Side-chain variants of a nanobody directed at SpeD

A helix glycine, which has no side chain to cover the backbone around it, marks the site on Caudoviricetes SpeD where this nanobody (VHH) is modelled to sit. The site also takes in a second helix, nearby loops and a strand. All structures and binding outcomes described here come from computational prediction, and none is measured.

Target sequence: MKHVLFNLKDCLPCNCGSTLLDDEEFVKETLIEAAKIGKLEVLKVETHKFDPQGVTGFALLAESHISIHTWPEDNLARCDLFSCNPDTDYKAVINYMQGRFNSAEVKRWSCNRS

Starting nanobody sequence: EVQLVESGGGLVQPGGSLRLSCAASGFTFSFYYMSWVRQAPGKGLEWIGRIFLYGNTKYNPSLESLVTISRDNSKNTLYLQMNSLRAEDTATYYCARDLGFDKDPDLEDLDYWGQGTTVTVSS

Predicted starting complex, target first:
């Protein structure tokens, strides 16, 4: 089983007229789709929108979780993915989440927790 | 299976323009950054630029004035517009699916490549 931490850095403005890192519904939709891409079964997704800005999200999965904390003021999200399934496609999840938030750079760390 | 097929290469005169296309299949094109890379005869690979999901681009500074990258997600197609071509722009041009991890693309972050299309700039 593997635990991956990843930071989505330098999240660029989209030409869509919205601040994606501060959009609670966008964060929720992203967690749901990221789990599907990782071939992970979603049990529950919870999010919380902070004042004046920032979103925390958590996807409870059958064998794992995905979490995200956003700092729109810093164009940054801090995320983790923990999975008990050795066939989890961690790169696909990270790539999808990076793309969704228009991040120009990802920093990542992993450890084996077997 | 992931496939990338480049087209639009050929012979062009110096000062001319050319638009290359890359048809993508076997994956959800709109989820991935894409890159163009070229290789001149006898030379190493040269990254041209990356396009993000929402239309932002980043270019190799040495090529930025020559090139424009665009994408059409409804057609699963990536484009490279090249203008004011010179003999040194003679190369094989590749499109690649870009995992996006580094701010300056490492070639290791390009996980699937097309076969390439050849552009020859010559009178």

The binder's CDR1 lies against the target helices, its CDR2 reaches from target Gly99 to the loops around Leu12 and Asn102, and its CDR3 meets the helix and the strand carrying target Val106. Every edit is in the binder. Each mutant is made from and compared with the baseline, meaning the best design so far, which is initially the starting sequence.

(1) The edit p.Tyr33Leu replaces a CDR1 tyrosine that rests on target Gln98 and Gly99 and hydrogen-bonds to the backbone of Gln98 and Ser103. The mutant is strongly disfavored by the calculation, and no reliable pose emerges. Leucine has neither a flat ring nor a hydroxyl, and either loss may matter against exposed backbone.

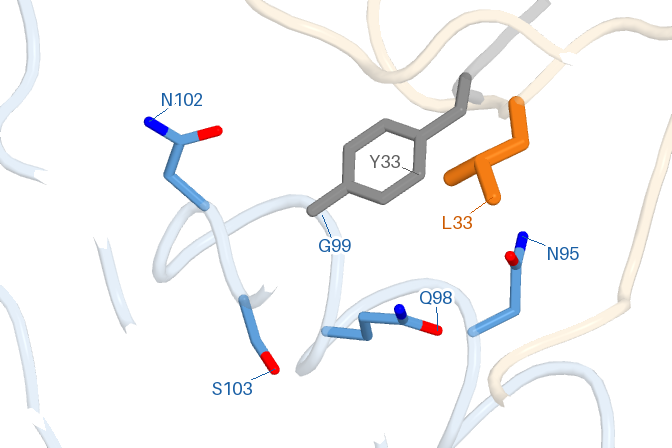
The edit p.Tyr33Leu near target Gln98, Gly99 and Ser103, with the old side chain in gray, the new one in orange and target residues in blue. Only one of the repeated predictions is pictured each time, with dashes for its possible hydrogen bonds; the text follows the consensus of the predictions, so the two can differ.

(2) In CDR2, p.Asn56His alters a residue that touches target Leu12 and hydrogen-bonds to Asn102 and the Pro13 backbone. The modelled interface deteriorates sharply, leaving the binder's placement uncertain. Histidine can also form hydrogen bonds, but its bulkier ring probably cannot reproduce the amide's geometry.

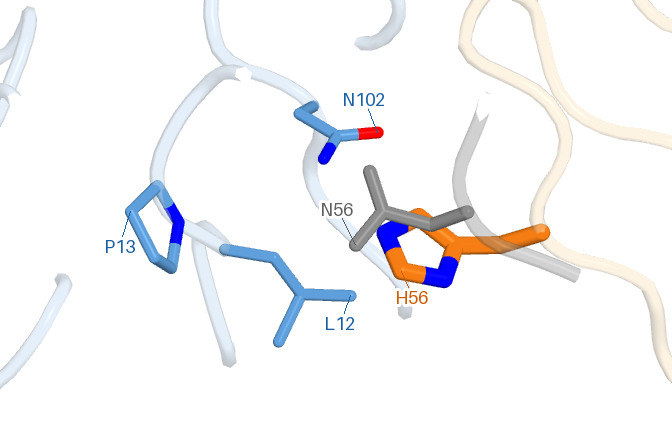
The edit p.Asn56His beside target Leu12, Pro13 and Asn102.

(3) The edit p.Phe31Tyr adds a hydroxyl to a CDR1 ring lying against target Ile37 and Tyr96. It is predicted to boost binding and enters the baseline. Tyr31 keeps both contacts and gains a hydrogen bond to target Glu33, which suggests that it suits a hydrophobic patch with an acidic rim.

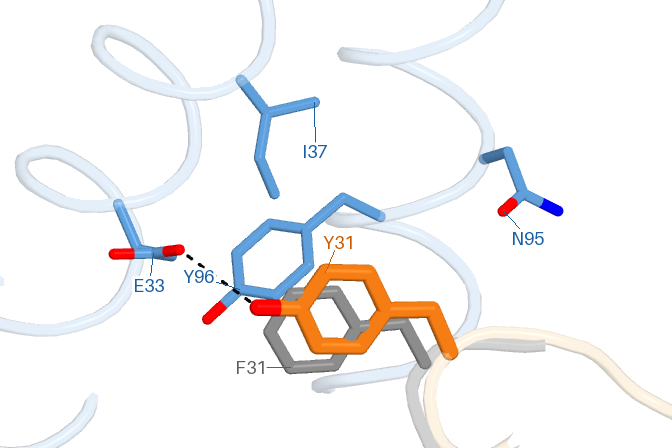
The edit p.Phe31Tyr with target Glu33, Ile37 and Tyr96.

(4) The edit p.Tyr54Arg exchanges a CDR2 tyrosine that contacts target Cys14, Leu20, Arg100 and Asn102 and hydrogen-bonds to the Arg100 backbone. It is computed to be highly unfavorable, with no dependable complex. A flexible cation is probably a poor substitute for a ring among partly nonpolar neighbors and another arginine.

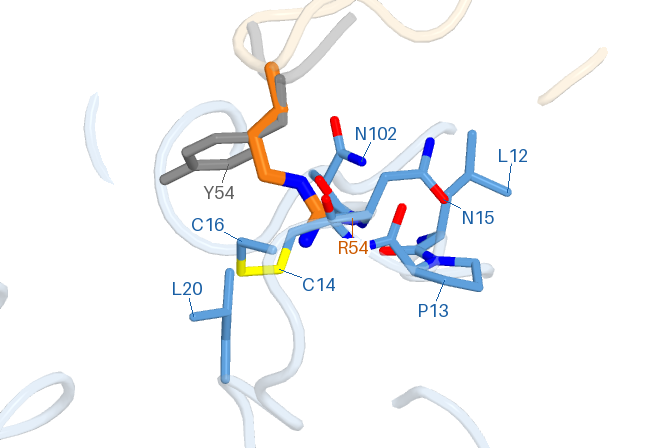
The edit p.Tyr54Arg, laid onto the baseline pose, near target Cys14, Leu20 and Asn102.

(5) In CDR1, p.Tyr32Thr shortens a residue whose only partner is target Asn95. The calculation strongly disfavors this mutant and cannot place it with confidence. Threonine retains a hydroxyl but may be too short to cover the asparagine as the ring does.

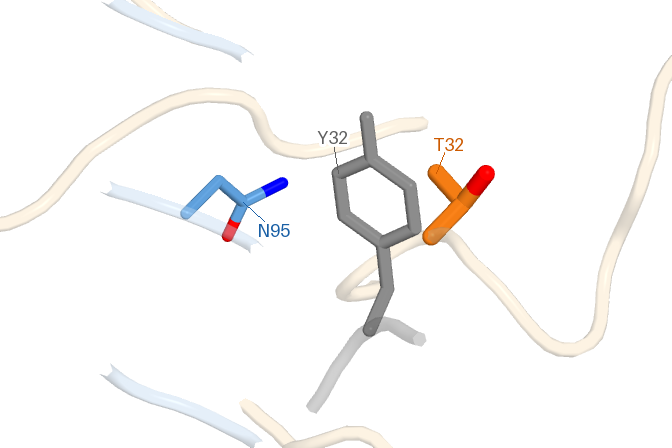
The edit p.Tyr32Thr beside target Asn95.

(6) The edit p.Tyr33Gln puts an amide in place of the ring that meets target Gln98, Gly99 and Ser103. It is predicted to diminish binding greatly, and the pose is unresolved. Hydrogen-bonding capacity alone seems insufficient here, perhaps because a rigid ring is needed to aim the polar group at the target backbone.

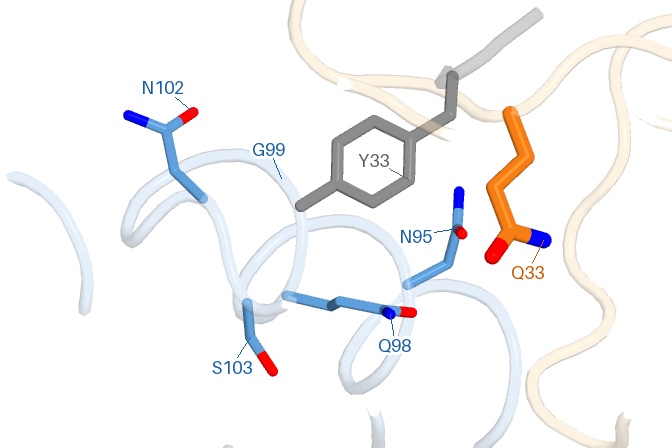
The edit p.Tyr33Gln with target Gln98, Gly99 and Ser103.

(7) The edit p.Tyr32Gly removes the side chain that leans on target Asn95. The modelled interface deteriorates severely, and no trustworthy arrangement remains. Lost packing is a likely cause, as with threonine, and glycine may also loosen CDR1.

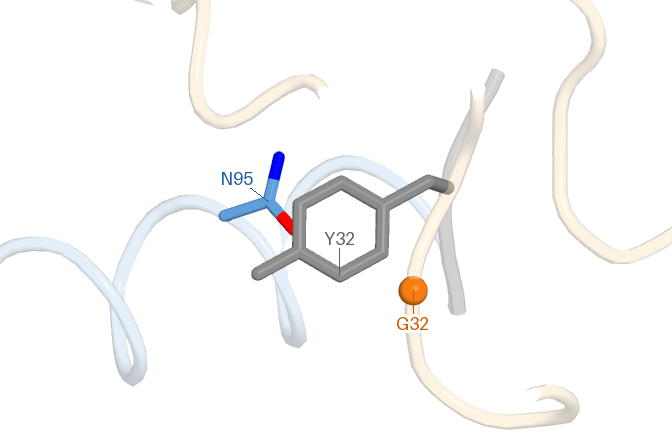
The edit p.Tyr32Gly beside target Asn95.

(8) In CDR3, p.Phe101Glu replaces a residue that lies against target Val106 and Arg108 and pairs backbone to backbone with Val106. The mutant is heavily disfavored by the calculation and lacks a credible pose. Although glutamate could in principle pair with Arg108, that apparently does not make up for the ring's nonpolar surface.

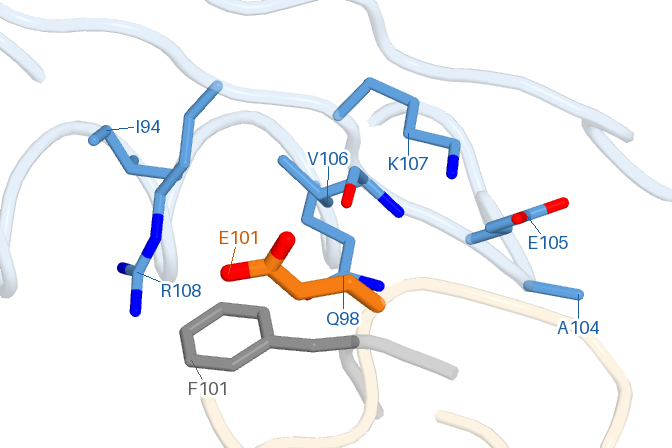
The edit p.Phe101Glu, laid onto the baseline pose, near target Ile94, Val106 and Arg108.

(9) The edit p.Tyr54Phe removes only the hydroxyl through which binder Tyr54 bonds to the target Arg100 backbone. It is computed to be very unfavorable, and the binder has no well-defined position. Together with the arginine mutant, this suggests that the site needs a hydroxyl held in place by a ring.

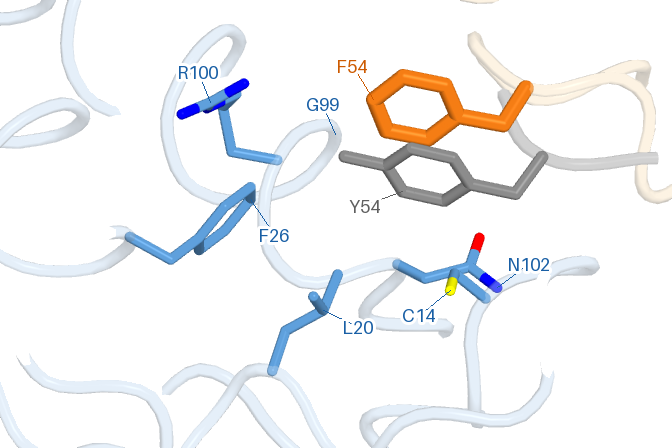
The edit p.Tyr54Phe among target Cys14, Leu20, Arg100 and Asn102.

(10) The edit p.Phe101Ser substitutes a small polar group for the ring against target Val106 and Arg108. Predicted binding diminishes steeply, and new contacts cannot be assigned reliably. Serine, like glutamate, could still make the backbone hydrogen bond, so ring packing probably helps hold CDR3 on the strand.

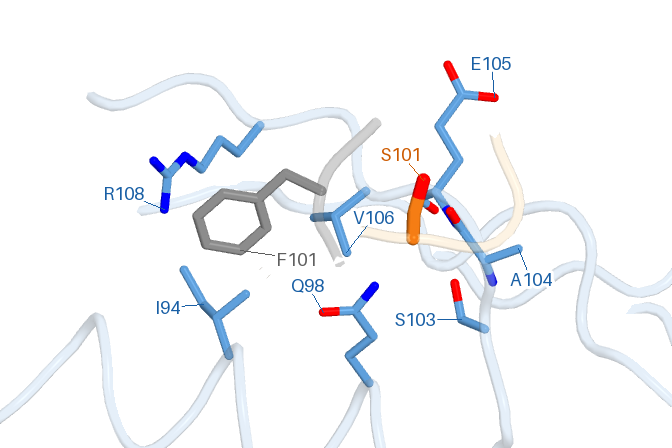
The edit p.Phe101Ser, laid onto the baseline pose, near target Ile94, Val106 and Arg108.

(11) The edit p.Asp102Arg reverses the charge of a CDR3 residue that only grazes target Ala104. It is favored by the calculation and is carried forward with Tyr31. Arg102 merely brushes target Ala104 and Glu105, while the backbone of binder Tyr31 gains a hydrogen bond to target Asn95. The local contacts do not explain the gain, though reduced repulsion from Glu105 is plausible.

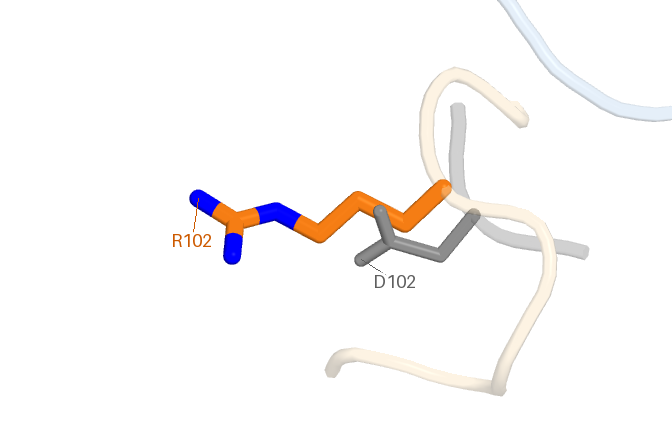
The edit p.Asp102Arg, with no target residue close enough to be drawn.

(12) The edit p.Tyr33Asp introduces an acid where tyrosine covers target Gly99 and bonds to the backbone of Gln98 and Ser103. The modelled interface deteriorates drastically, with no convincing pose. Aspartate is short and, when charged, cannot donate a hydrogen bond to backbone carbonyls, which probably compounds the loss of the ring.

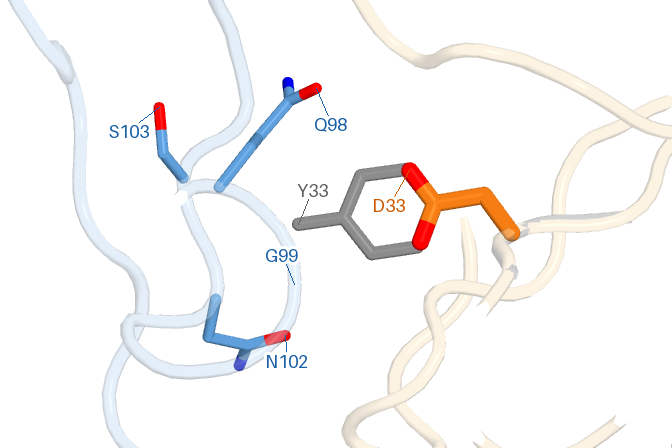
The edit p.Tyr33Asp, laid onto the baseline pose, near target Gln98, Gly99 and Ser103.

(13) The edit p.Asn56Met swaps the amide that meets target Leu12, Pro13 and Asn102 for a longer, nonpolar chain. It is computed to be strongly unfavorable, and the binding geometry is uncertain. Taken with histidine, the result points to a need for both small size and polarity.

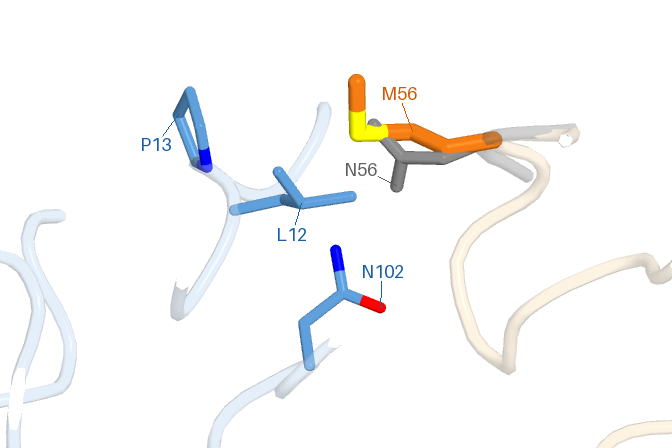
The edit p.Asn56Met beside target Leu12, Pro13 and Asn102.

(14) In CDR2, p.Leu53Val trims a side chain resting on target Gly99. The modelled interface improves, and Val53 joins Tyr31 and Arg102 in the baseline. Valine keeps the Gly99 contact, while binder Asn56 loses its hydrogen bond to the target Pro13 backbone. These contacts offer no clear explanation, although a compact side chain may sit more easily against the helix.

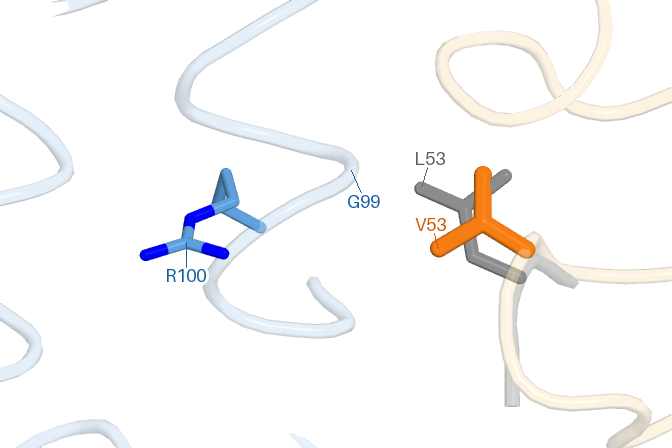
The edit p.Leu53Val with target Gly99 and Arg100.

(15) The edit p.Phe101Tyr adds a hydroxyl to the ring that now touches target Ile94, Val106 and Arg108. It is computed to be about neutral, so the baseline keeps phenylalanine. Tyr101 loses the Ile94 contact but retains the others, including the backbone bond to Val106. An aromatic ring thus appears to be the main requirement.

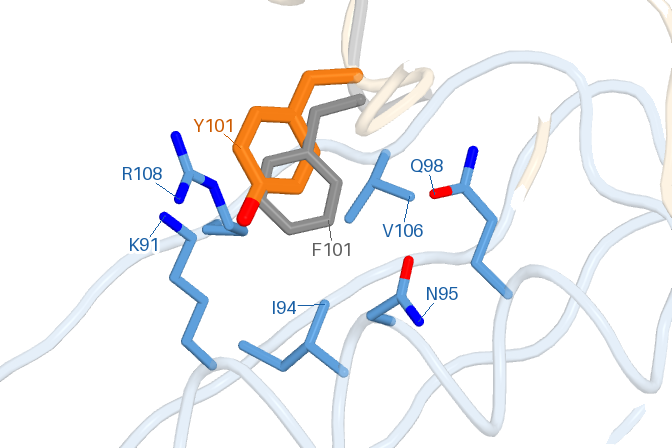
The edit p.Phe101Tyr among target Ile94, Val106 and Arg108.

(16) The edit p.Tyr32His places a smaller ring where tyrosine lies against target Asn95. Predicted binding is essentially unchanged, and the edit is not adopted. His32 hydrogen-bonds to Asn95 in place of the packing contact. Unlike threonine and glycine, either ring seems to have the reach to engage this residue.

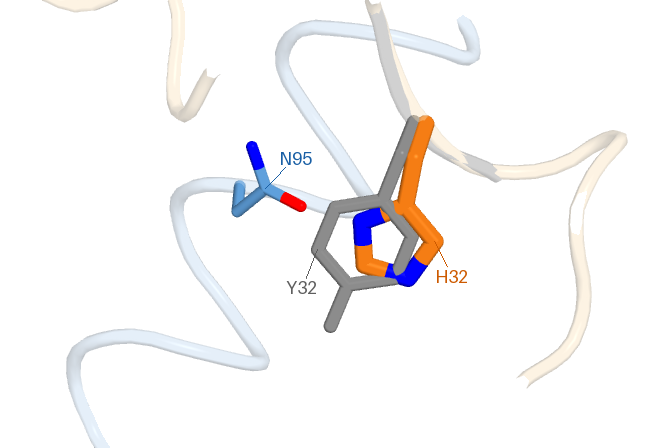
The edit p.Tyr32His beside target Asn95.

(17) The edit p.Tyr31Asn shrinks the residue that bonds to target Glu33 and covers Ile37 and Tyr96. It is strongly disfavored by the calculation, and Tyr31 stays. Asn31 touches only Tyr96, although binder Asn56 regains its bond to the target Pro13 backbone. Asparagine is probably too short to span the patch from Tyr96 to Ile37 and Glu33.

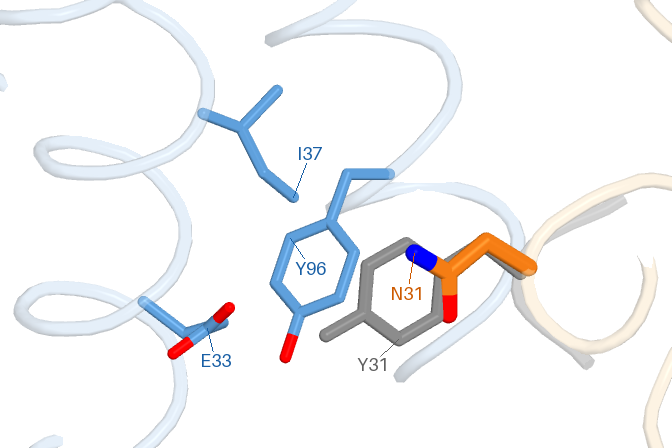
The edit p.Tyr31Asn with target Glu33, Ile37 and Tyr96.

The highest-ranked design is mutant 14, which carries p.Phe31Tyr, p.Leu53Val and p.Asp102Arg. The calculation favors it over the start by a wide margin, and its interface is predicted with confidence.

Final nanobody sequence: EVQLVESGGGLVQPGGSLRLSCAASGFTFSYYYMSWVRQAPGKGLEWIGRIFVYGNTKYNPSLESLVTISRDNSKNTLYLQMNSLRAEDTATYYCARDLGFRKDPDLEDLDYWGQGTTVTVSS

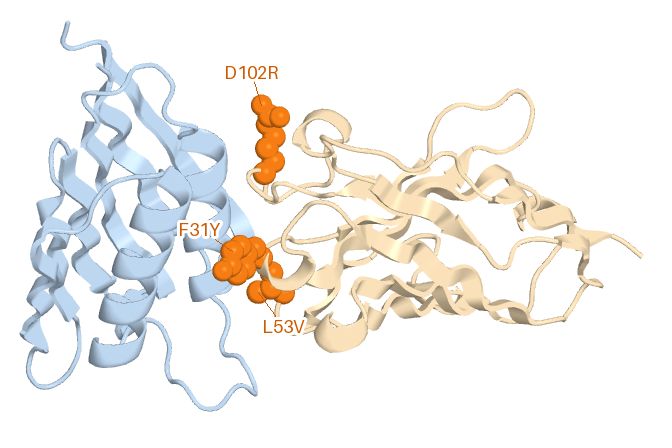
The final complex, with the target in pale blue, the binder in pale orange and the side chains that differ from the start as orange spheres.

Against this target, the predictions favor a binder rich in aromatic side chains with well-placed polar groups. Tyrosines at binder positions 33 and 54 combine packing with hydrogen bonds to the backbone around target Gly99, and tyrosine at 31 links the target's Ile37 and Tyr96 patch to Glu33. Binder position 32 accepts tyrosine or histidine against target Asn95, position 101 accepts phenylalanine or tyrosine against target Val106 and Arg108, and position 56 prefers the small amide of asparagine. Valine is favored over leucine at 53, and arginine over aspartate at 102, for less certain reasons. The predictions argue against non-aromatic replacements at 31, 32, 33, 54 and 101, against removing the hydroxyl at 54, and against bulkier side chains at 56.